A tryptophan touched by side chains from all three helices of a 63-residue minibinder was the landmark of this site on FliS, a flagellar secretion chaperone from Clostridium. All structures here were modelled, and the effects on binding are estimates that no experiment has checked.

Target sequence: MQNLGGYNAYRNNSVNYASKNQLLLMLVDGAVKFSKLALKGIEEKNVSLAHENLIKTQNIFNELIVTLDVEAGGEWAKNLRSVYGFIVESLVKANLTKSKEEMEKVLSLVIDVRNLWHEAYEKSIKEA

Starting binder: QPRREASIFKNPRLKAFFFKRFLRILKKVKEFLPKGDEEAQEMVEEHIEQKEELIEEAEEAIQ

Structure prediction before any mutation:
């Protein structure tokens, strides 16, 4: 049990200041992690590992859908929500079939979404 | 005031950058859709066309 005192207070304030962007990046990183574990589960015929991690990935994308501000974001937000919806449907299909091919297809989309947000965030910091 | 992801669209370079990456995702989604689902195919194609137009507008603004 380690107490970092002043560093913890500093880090907590920094998280609050930029928390929405950091939460988004943490979610998409988690989605990639869980999708890779699900693929491993499918490849190893480990149904529990595949199922648990597919559900975790679905939960992340459902959270992204619920938190996406379509009213403020206009057409791009509606397009992005549609992509998230397709990913959720693809995760459900991969879970029902335990198909390596279906899982690989959706994993590539999950990685693309992760990269989209990381690259956009890195670009926005450089432009600031 | 906290900034939302919408701030990407105030800067034409960020807008073009984001939409070019998003366009690649849309084209992959179209490839993965069932070929017989014409409604979904047309919907994604309309999104692709919208993003191509937005990219062109953003690139003109950079000039």
């Amino acid at each position: 049990m380690q107490n970092l005192g002043g560093y913890n207070a500093y880090r907590n304030n920094s998280v609050n200041y930029a928390s929405k962007n950091q939460l988004l990046l943490m979610l998409v990183d988690g989605a990639v992690k869980f999708s890779k574990l699900a693929l491993k589960g499918i490849e190893e015929k480990n149904v529990s590992l595949a199922h648990e991690n597919l559900i975790k990935t679905q939960n992340i994308f459902n959270e992204l859908i619920v938190t996406l501000d379509v009213e403020a974001g206009g057409e791009w937000a509606k397009n992005l929500r549609s992509v998230y919806g397709f990913i959720v449907e693809s995760l459900v299909k991969a879970n029902l079939t335990k198909s390596k091919e279906e899982m690989e297809k959706v994993l590539s989309l999950v990685i693309d979404v992760r990269n989209l947000w990381h690259e956009a965030y890195e670009k926005s910091i450089k432009e600031a | 005031q906290p900034r939302r992801e919408a701030s990407i669209f105030k800067n034409p370079r960020l807008k073009a950058f984001f939409f070019k990456r998003f366009l690649r995702i849309l084209k992959k989604v179209k490839e993965f859709l069932p070929k017989g689902d014409e409604e979904a195919q047309e919907m994604v194609e309309e999104h692709i066309e919208q993003k191509e137009e937005l990219i062109e507008e953003a690139e003109e603004a950079i000039q």

That tryptophan was target Trp76. The binder's second helix supplied most of the starting interface, laying hydrophobic side chains across the target's helices from Phe86 and Leu109 at one end to Lys123 and Ser124 at the other, with salt bridges to target Asp112 and Glu119. Each trial mutated the working design, meaning the best binder so far, and was compared with it.

Trial 1 was Arg4Asp + His47Ala. Arg4, in the binder's N-terminal loop, had no stable contact, while His47 on helix 3 lay against target Asn79 and hydrogen-bonded to it. The pair outperformed the start in silico and became the working design. Asp4 grazed target Asn21, Ala47 only brushed Asn79, and binder Val29 picked up target Val83. The histidine's hydrogen bond appeared dispensable, though neither mutation could be credited separately.

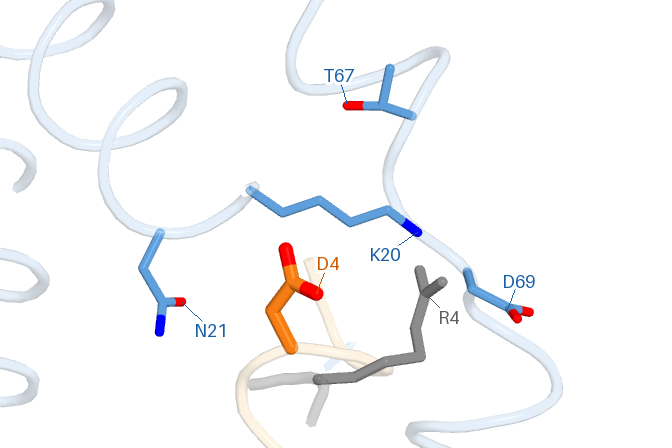
Arg4Asp near target Asn21 and Asp69, with the old side chain gray, the new one orange and target residues blue. In every panel, a dashed line is a polar contact in that particular model; a bond that most other predictions lack is treated as absent in the text.

Trial 2 tested Phe18Met + Ala47Asn. Phe18 on helix 2 sat among target Trp76, Leu116, Trp117 and Ala120, and Ala47 just reached Asn79. The result was a large predicted loss, and the binder could not be placed reliably. Flexible methionine may have filled that hydrophobic pocket less well than a ring, although Asn47 could have contributed.

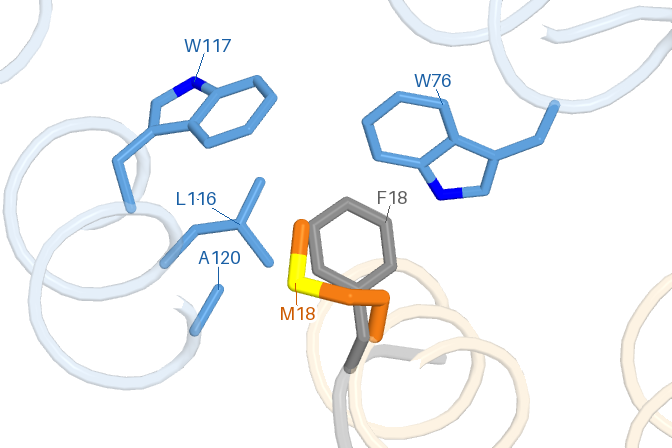
Phe18Met among target Trp76, Leu116, Trp117 and Ala120.

In trial 3, Phe18Thr + Phe22Tyr changed the same pocket residue and its neighbour one turn along, which rested on target Asn79, Leu80 and Val83. This variant was expected to be a much weaker binder. No dependable pose emerged. Threonine offers far less nonpolar surface, and tyrosine may have pushed a hydroxyl into a largely greasy patch; either could have been responsible.

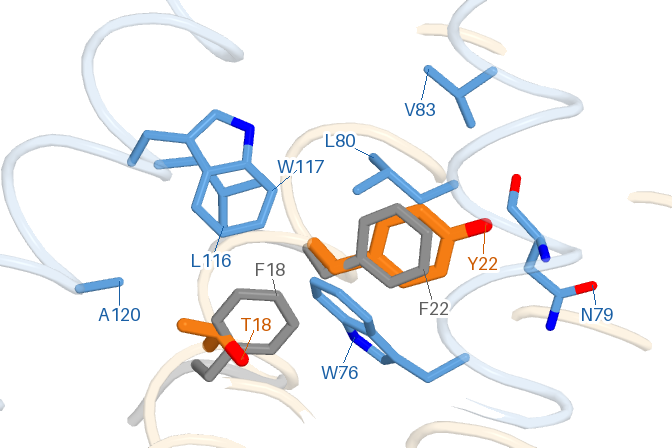
Phe18Thr + Phe22Tyr with target Trp76, Leu80, Val83 and Trp117.

Trial 4, Gln1Val, replaced a terminal residue that touched target Leu24 and hydrogen-bonded to Thr67, Tyr84 and the Leu64 backbone. Predicted binding stayed about level, and the mutation was not kept. Val1 held only the Leu24 contact, while binder Glu5 and Ile8 reached target Leu68 and Trp117, respectively. Hydrogen bonds from a mobile chain end were probably worth little.

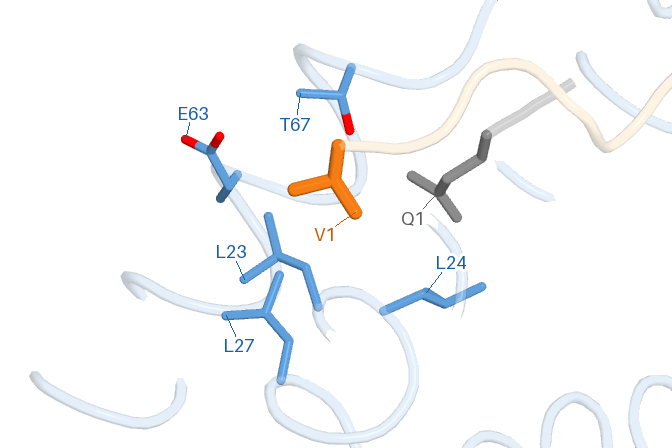
Gln1Val near target Leu24 and Thr67, with the old binder superposed on the new pose.

Trial 5 placed Leu14Tyr + Val29Leu at opposite ends of helix 2. Leu14 had lain against target Lys123 and Ser124, and Val29 against Val83, Phe86 and Leu109. The combination was predicted to be very harmful and gave no trustworthy complex. Both side chains grew, so crowding at either site was plausible.

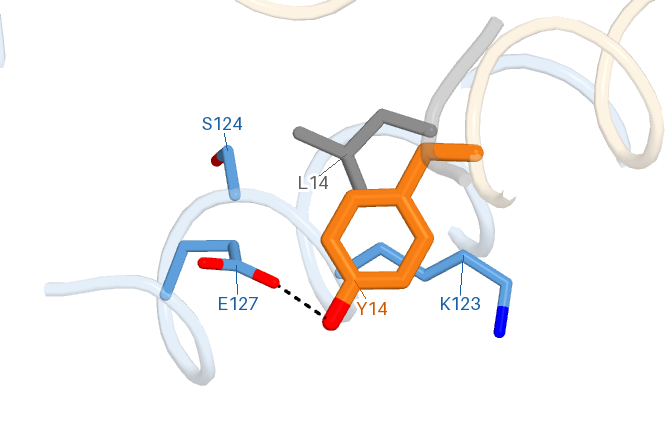
Leu14Tyr beside target Lys123, Ser124 and Glu127.

Trial 6 was Arg13Phe + Phe18Gln. Arg13 had skimmed target Glu127, while Phe18 occupied the pocket by target Trp76 and Trp117. The variant underperformed badly in silico, with no convincing placement. A polar amide would suit that pocket poorly. Every replacement of Phe18 had now fared similarly, suggesting that the ring mattered, though each came with a second mutation.

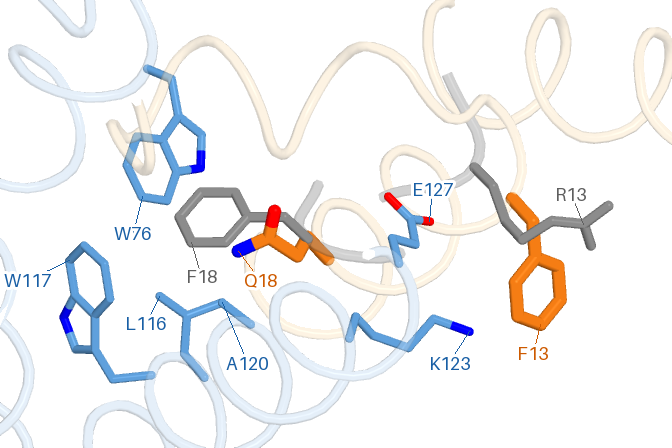
Arg13Phe + Phe18Gln with target Trp76, Leu116, Trp117 and Glu127.

Trial 7 introduced Lys51Val on helix 3, where the lysine had leaned on target Trp76. A large predicted gain followed, and the mutation joined the working design. Val51 itself made no lasting target contact, but binder Ala47 now settled against target Asn79 and binder Gln50 hydrogen-bonded to it. Removing a long, charged side chain from beside the tryptophan may have let helix 3 seat more closely.

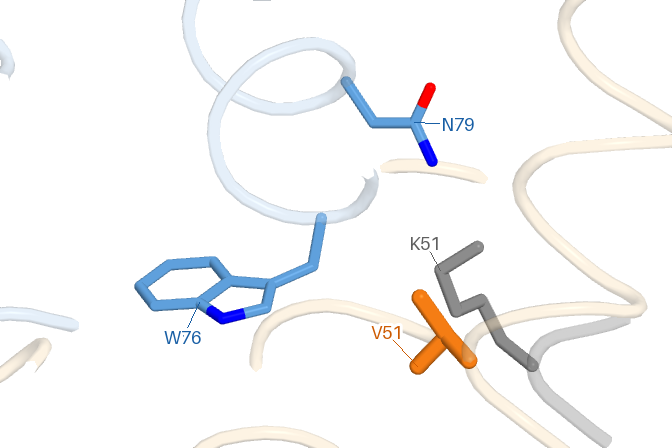
Lys51Val near target Trp76 and Asn79.

In trial 8, Leu14Asp + Ala47Thr altered the leucine against target Lys123 and Ser124 and the alanine against Asn79. The variant was expected to be a weaker binder. Thr47 still met Asn79, whereas Asp14 gave up the leucine's packing and sat close to target Glu127. Lost nonpolar contact and repulsion between the acids were the likelier causes, although the mutations were not separated.

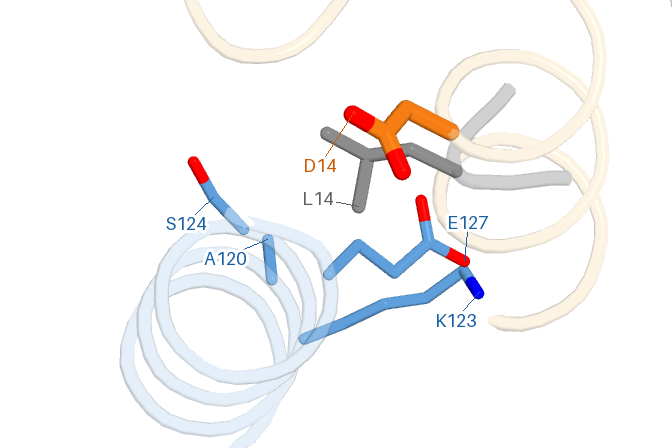
Leu14Asp with target Ala120, Lys123, Ser124 and Glu127.

Trial 9 tested Arg3Leu at a loop position with no consistent target partner. It made no appreciable difference in silico and was set aside. Leu3 reached target Leu25, Trp117, Ala120 and Tyr121, and binder Leu14 also met Ala120. The added hydrophobic contacts did not explain the flat result.

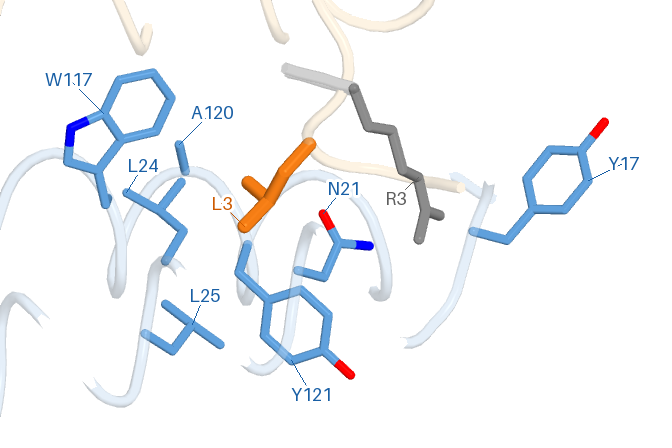
Arg3Leu near target Leu25, Trp117, Ala120 and Tyr121.

Trial 10 combined Phe19Tyr + Ile25Met on helix 2. Phe19 had touched target Trp76, and Ile25 had covered Asp112, Val113 and Leu116. The predicted loss was large. Both new residues kept those partners, and Met25 added target Val83, so the contacts offered no clear explanation. A poorly accommodated hydroxyl or the cost of ordering methionine remained possibilities.

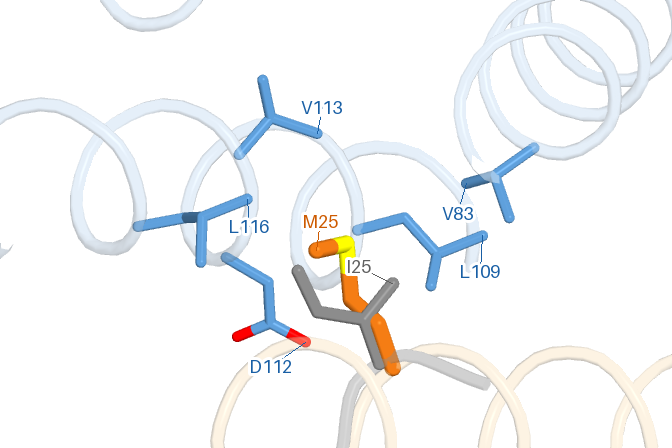
Ile25Met among target Val83, Asp112, Val113 and Leu116.

Trial 11, Arg13Met, changed a helix 2 residue in glancing contact with target Lys123 and Glu127. It was predicted to be harmless but no help, so arginine stayed. Met13 still brushed Glu127, suggesting that charge mattered little at this edge.

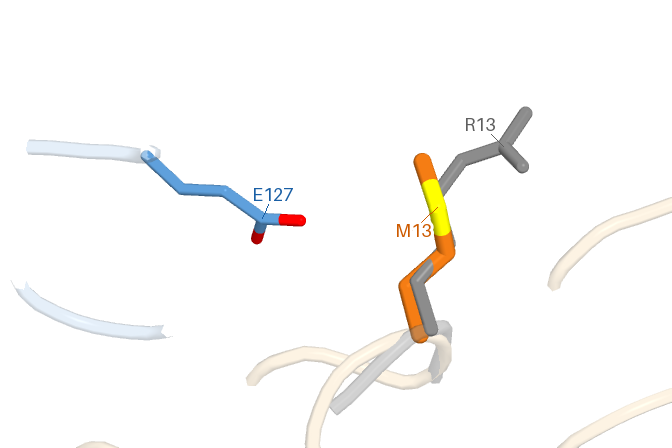
Arg13Met beside target Glu127.

Trial 12 was Gln1Arg + Glu5Asp. In this working design Gln1 had no settled contact, and Glu5 on helix 1 lay against target Trp76. The pair performed about equally in silico and was not adopted. Arg1 grazed target Thr67 and Gly73, and Asp5 grazed target Tyr17. The N-terminal segment seemed able to trade light contacts at little cost.

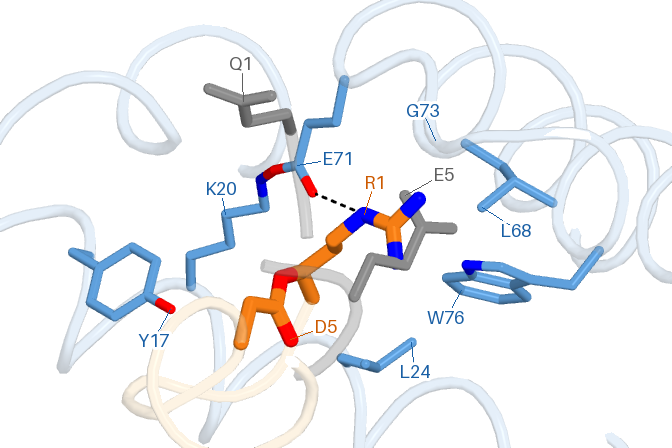
Gln1Arg + Glu5Asp near target Tyr17, Gly73 and Trp76, with the old binder overlaid on the new pose.

In trial 13, Arg3Lys + Ala6Ile altered a loop residue and a helix 1 residue, neither steadily engaged with the target. There was no predicted gain or loss, and the working design stood. Lys3 only just reached target Asp69 and Ile6 found no regular partner, which probably left the interface much as it was.

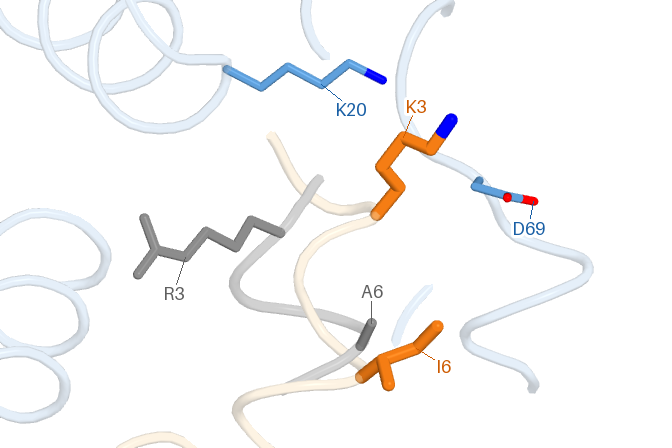
Arg3Lys + Ala6Ile near target Lys20 and Asp69, with the old binder aligned to the new pose.

Trial 14 tested Val29Trp + Phe32Pro. Val29 had fitted among target Val83, Phe86 and Leu109, and Phe32 had rested on Phe86, Lys105 and Leu109. The variant was expected to be a far weaker binder. Trp29 added target Ile87 and a hydrogen bond to Asp112, but Pro32 lost its hold and the binder shifted. Some contacts formed elsewhere, while binder Asn11, Phe18 and Ile25 parted from target Glu127, Trp76 and Val113, respectively. The bulky indole may have displaced helix 2, and proline both removed an aromatic ring and could have distorted the helix end.

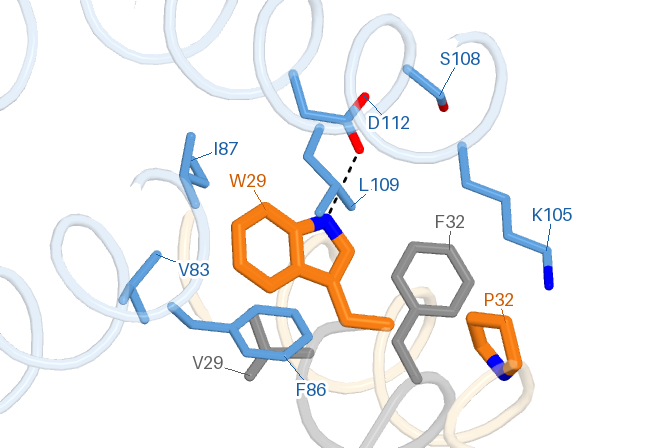
Val29Trp + Phe32Pro with target Val83, Phe86, Leu109 and Asp112.

Trial 15 introduced Lys28Glu on helix 2, where the lysine had lain along target Leu109 and formed a salt bridge with Asp112. This single mutation was predicted to be strongly harmful. Glu28 kept the Leu109 contact and hydrogen-bonded to target Ser108, but stood near Asp112. Turning attraction into repulsion apparently outweighed the new hydrogen bond.

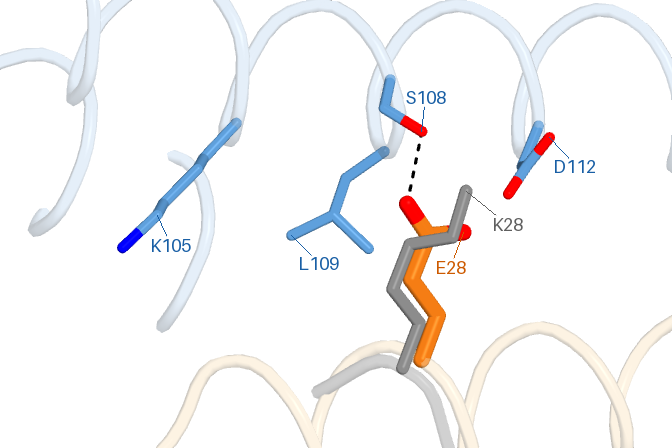
Lys28Glu beside target Ser108, Leu109 and Asp112.

Trial 16, Leu33Lys, changed a residue in the loop after helix 2 that touched target Phe86. The prediction was essentially unchanged, and leucine was retained. Lys33 also lay on Phe86, and binder Glu5 gained target Trp117. Lysine's hydrocarbon stem could presumably stand in for leucine while its charge stayed in solvent.

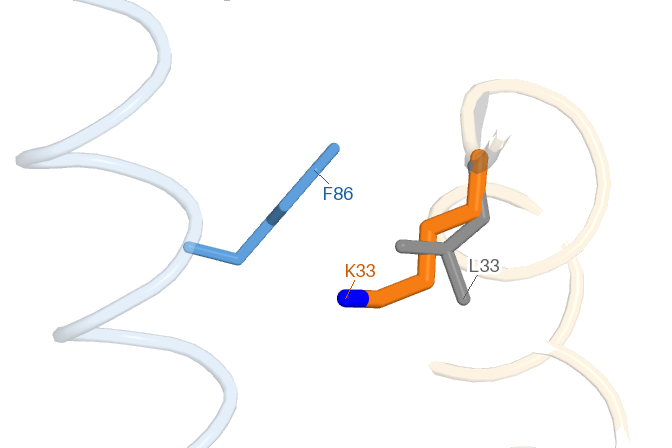
Leu33Lys against target Phe86.

Trial 17 combined Arg3Leu + Phe9Asn. Arg3 had lacked a stable partner, and Phe9 on helix 1 had rested on target Trp76. The pair outperformed the working design in silico and replaced it. Leu3 nestled against target Trp117, Ala120, Tyr121 and Ser124 and made a backbone hydrogen bond to target Asn21. Asn9 hydrogen-bonded to Trp76 and the backbone of target Ala72. Binder Glu5 gained target Leu68 and a hydrogen bond to the Asp69 backbone, despite approaching that residue's negative charge. Since Arg3Leu alone had been neutral, the gain probably came from Asn9's polar contacts, alone or together with the repositioned loop.

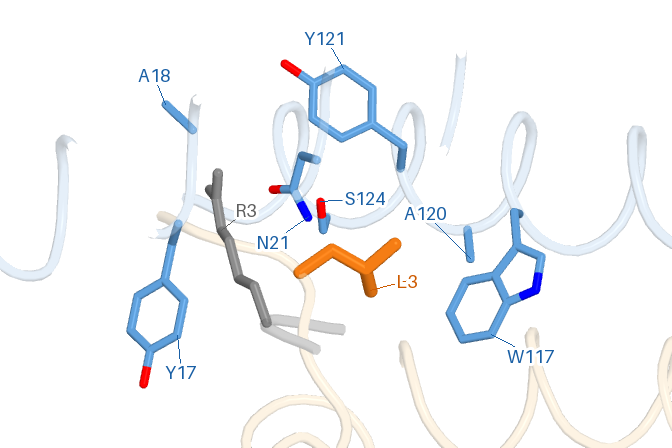
Arg3Leu with target Asn21, Trp117, Ala120, Tyr121 and Ser124.

The best design overall carried Arg3Leu + Arg4Asp + Phe9Asn + His47Ala + Lys51Val. Its interface was modelled with confidence, and it was expected to be a much stronger binder than the start.

Final binder: QPLDEASINKNPRLKAFFFKRFLRILKKVKEFLPKGDEEAQEMVEEAIEQVEELIEEAEEAIQ

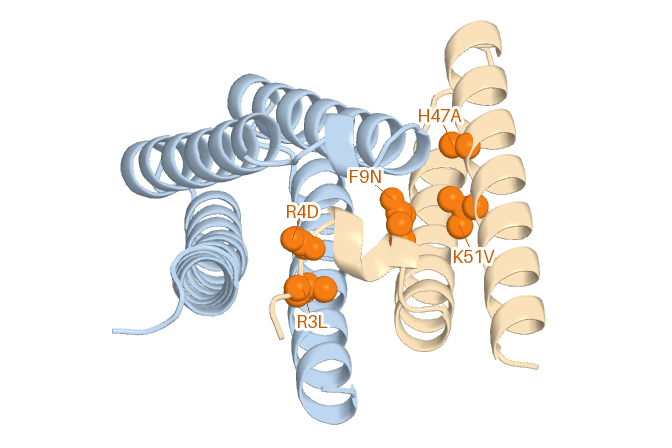
The final complex, with the target pale blue, the binder pale orange and side chains that differ from the start as orange spheres.

Taken together, the predictions favored keeping the hydrophobic face of binder helix 2: Phe18 in the pocket formed by target Trp76, Leu116, Trp117 and Ala120, phenylalanines at 19, 22 and 32, and moderately sized aliphatic residues at 14, 25 and 29. That evidence came from paired mutations, so it supported the face as a whole more firmly than any one position. Single mutations argued for lysine at binder position 28, opposite target Asp112, and for compact, uncharged valine over lysine at 51, near Trp76. The preferred combinations also included a small residue at 47, a hydrogen-bonding asparagine at 9 and leucine at 3, while positions 1, 5, 6, 13 and 33 tolerated the substitutions tried. The models disfavored variants that put acids beside target Asp112 or Glu127, removed the Phe18 ring, or brought extra bulk, hydroxyls or proline onto the binding face of helix 2.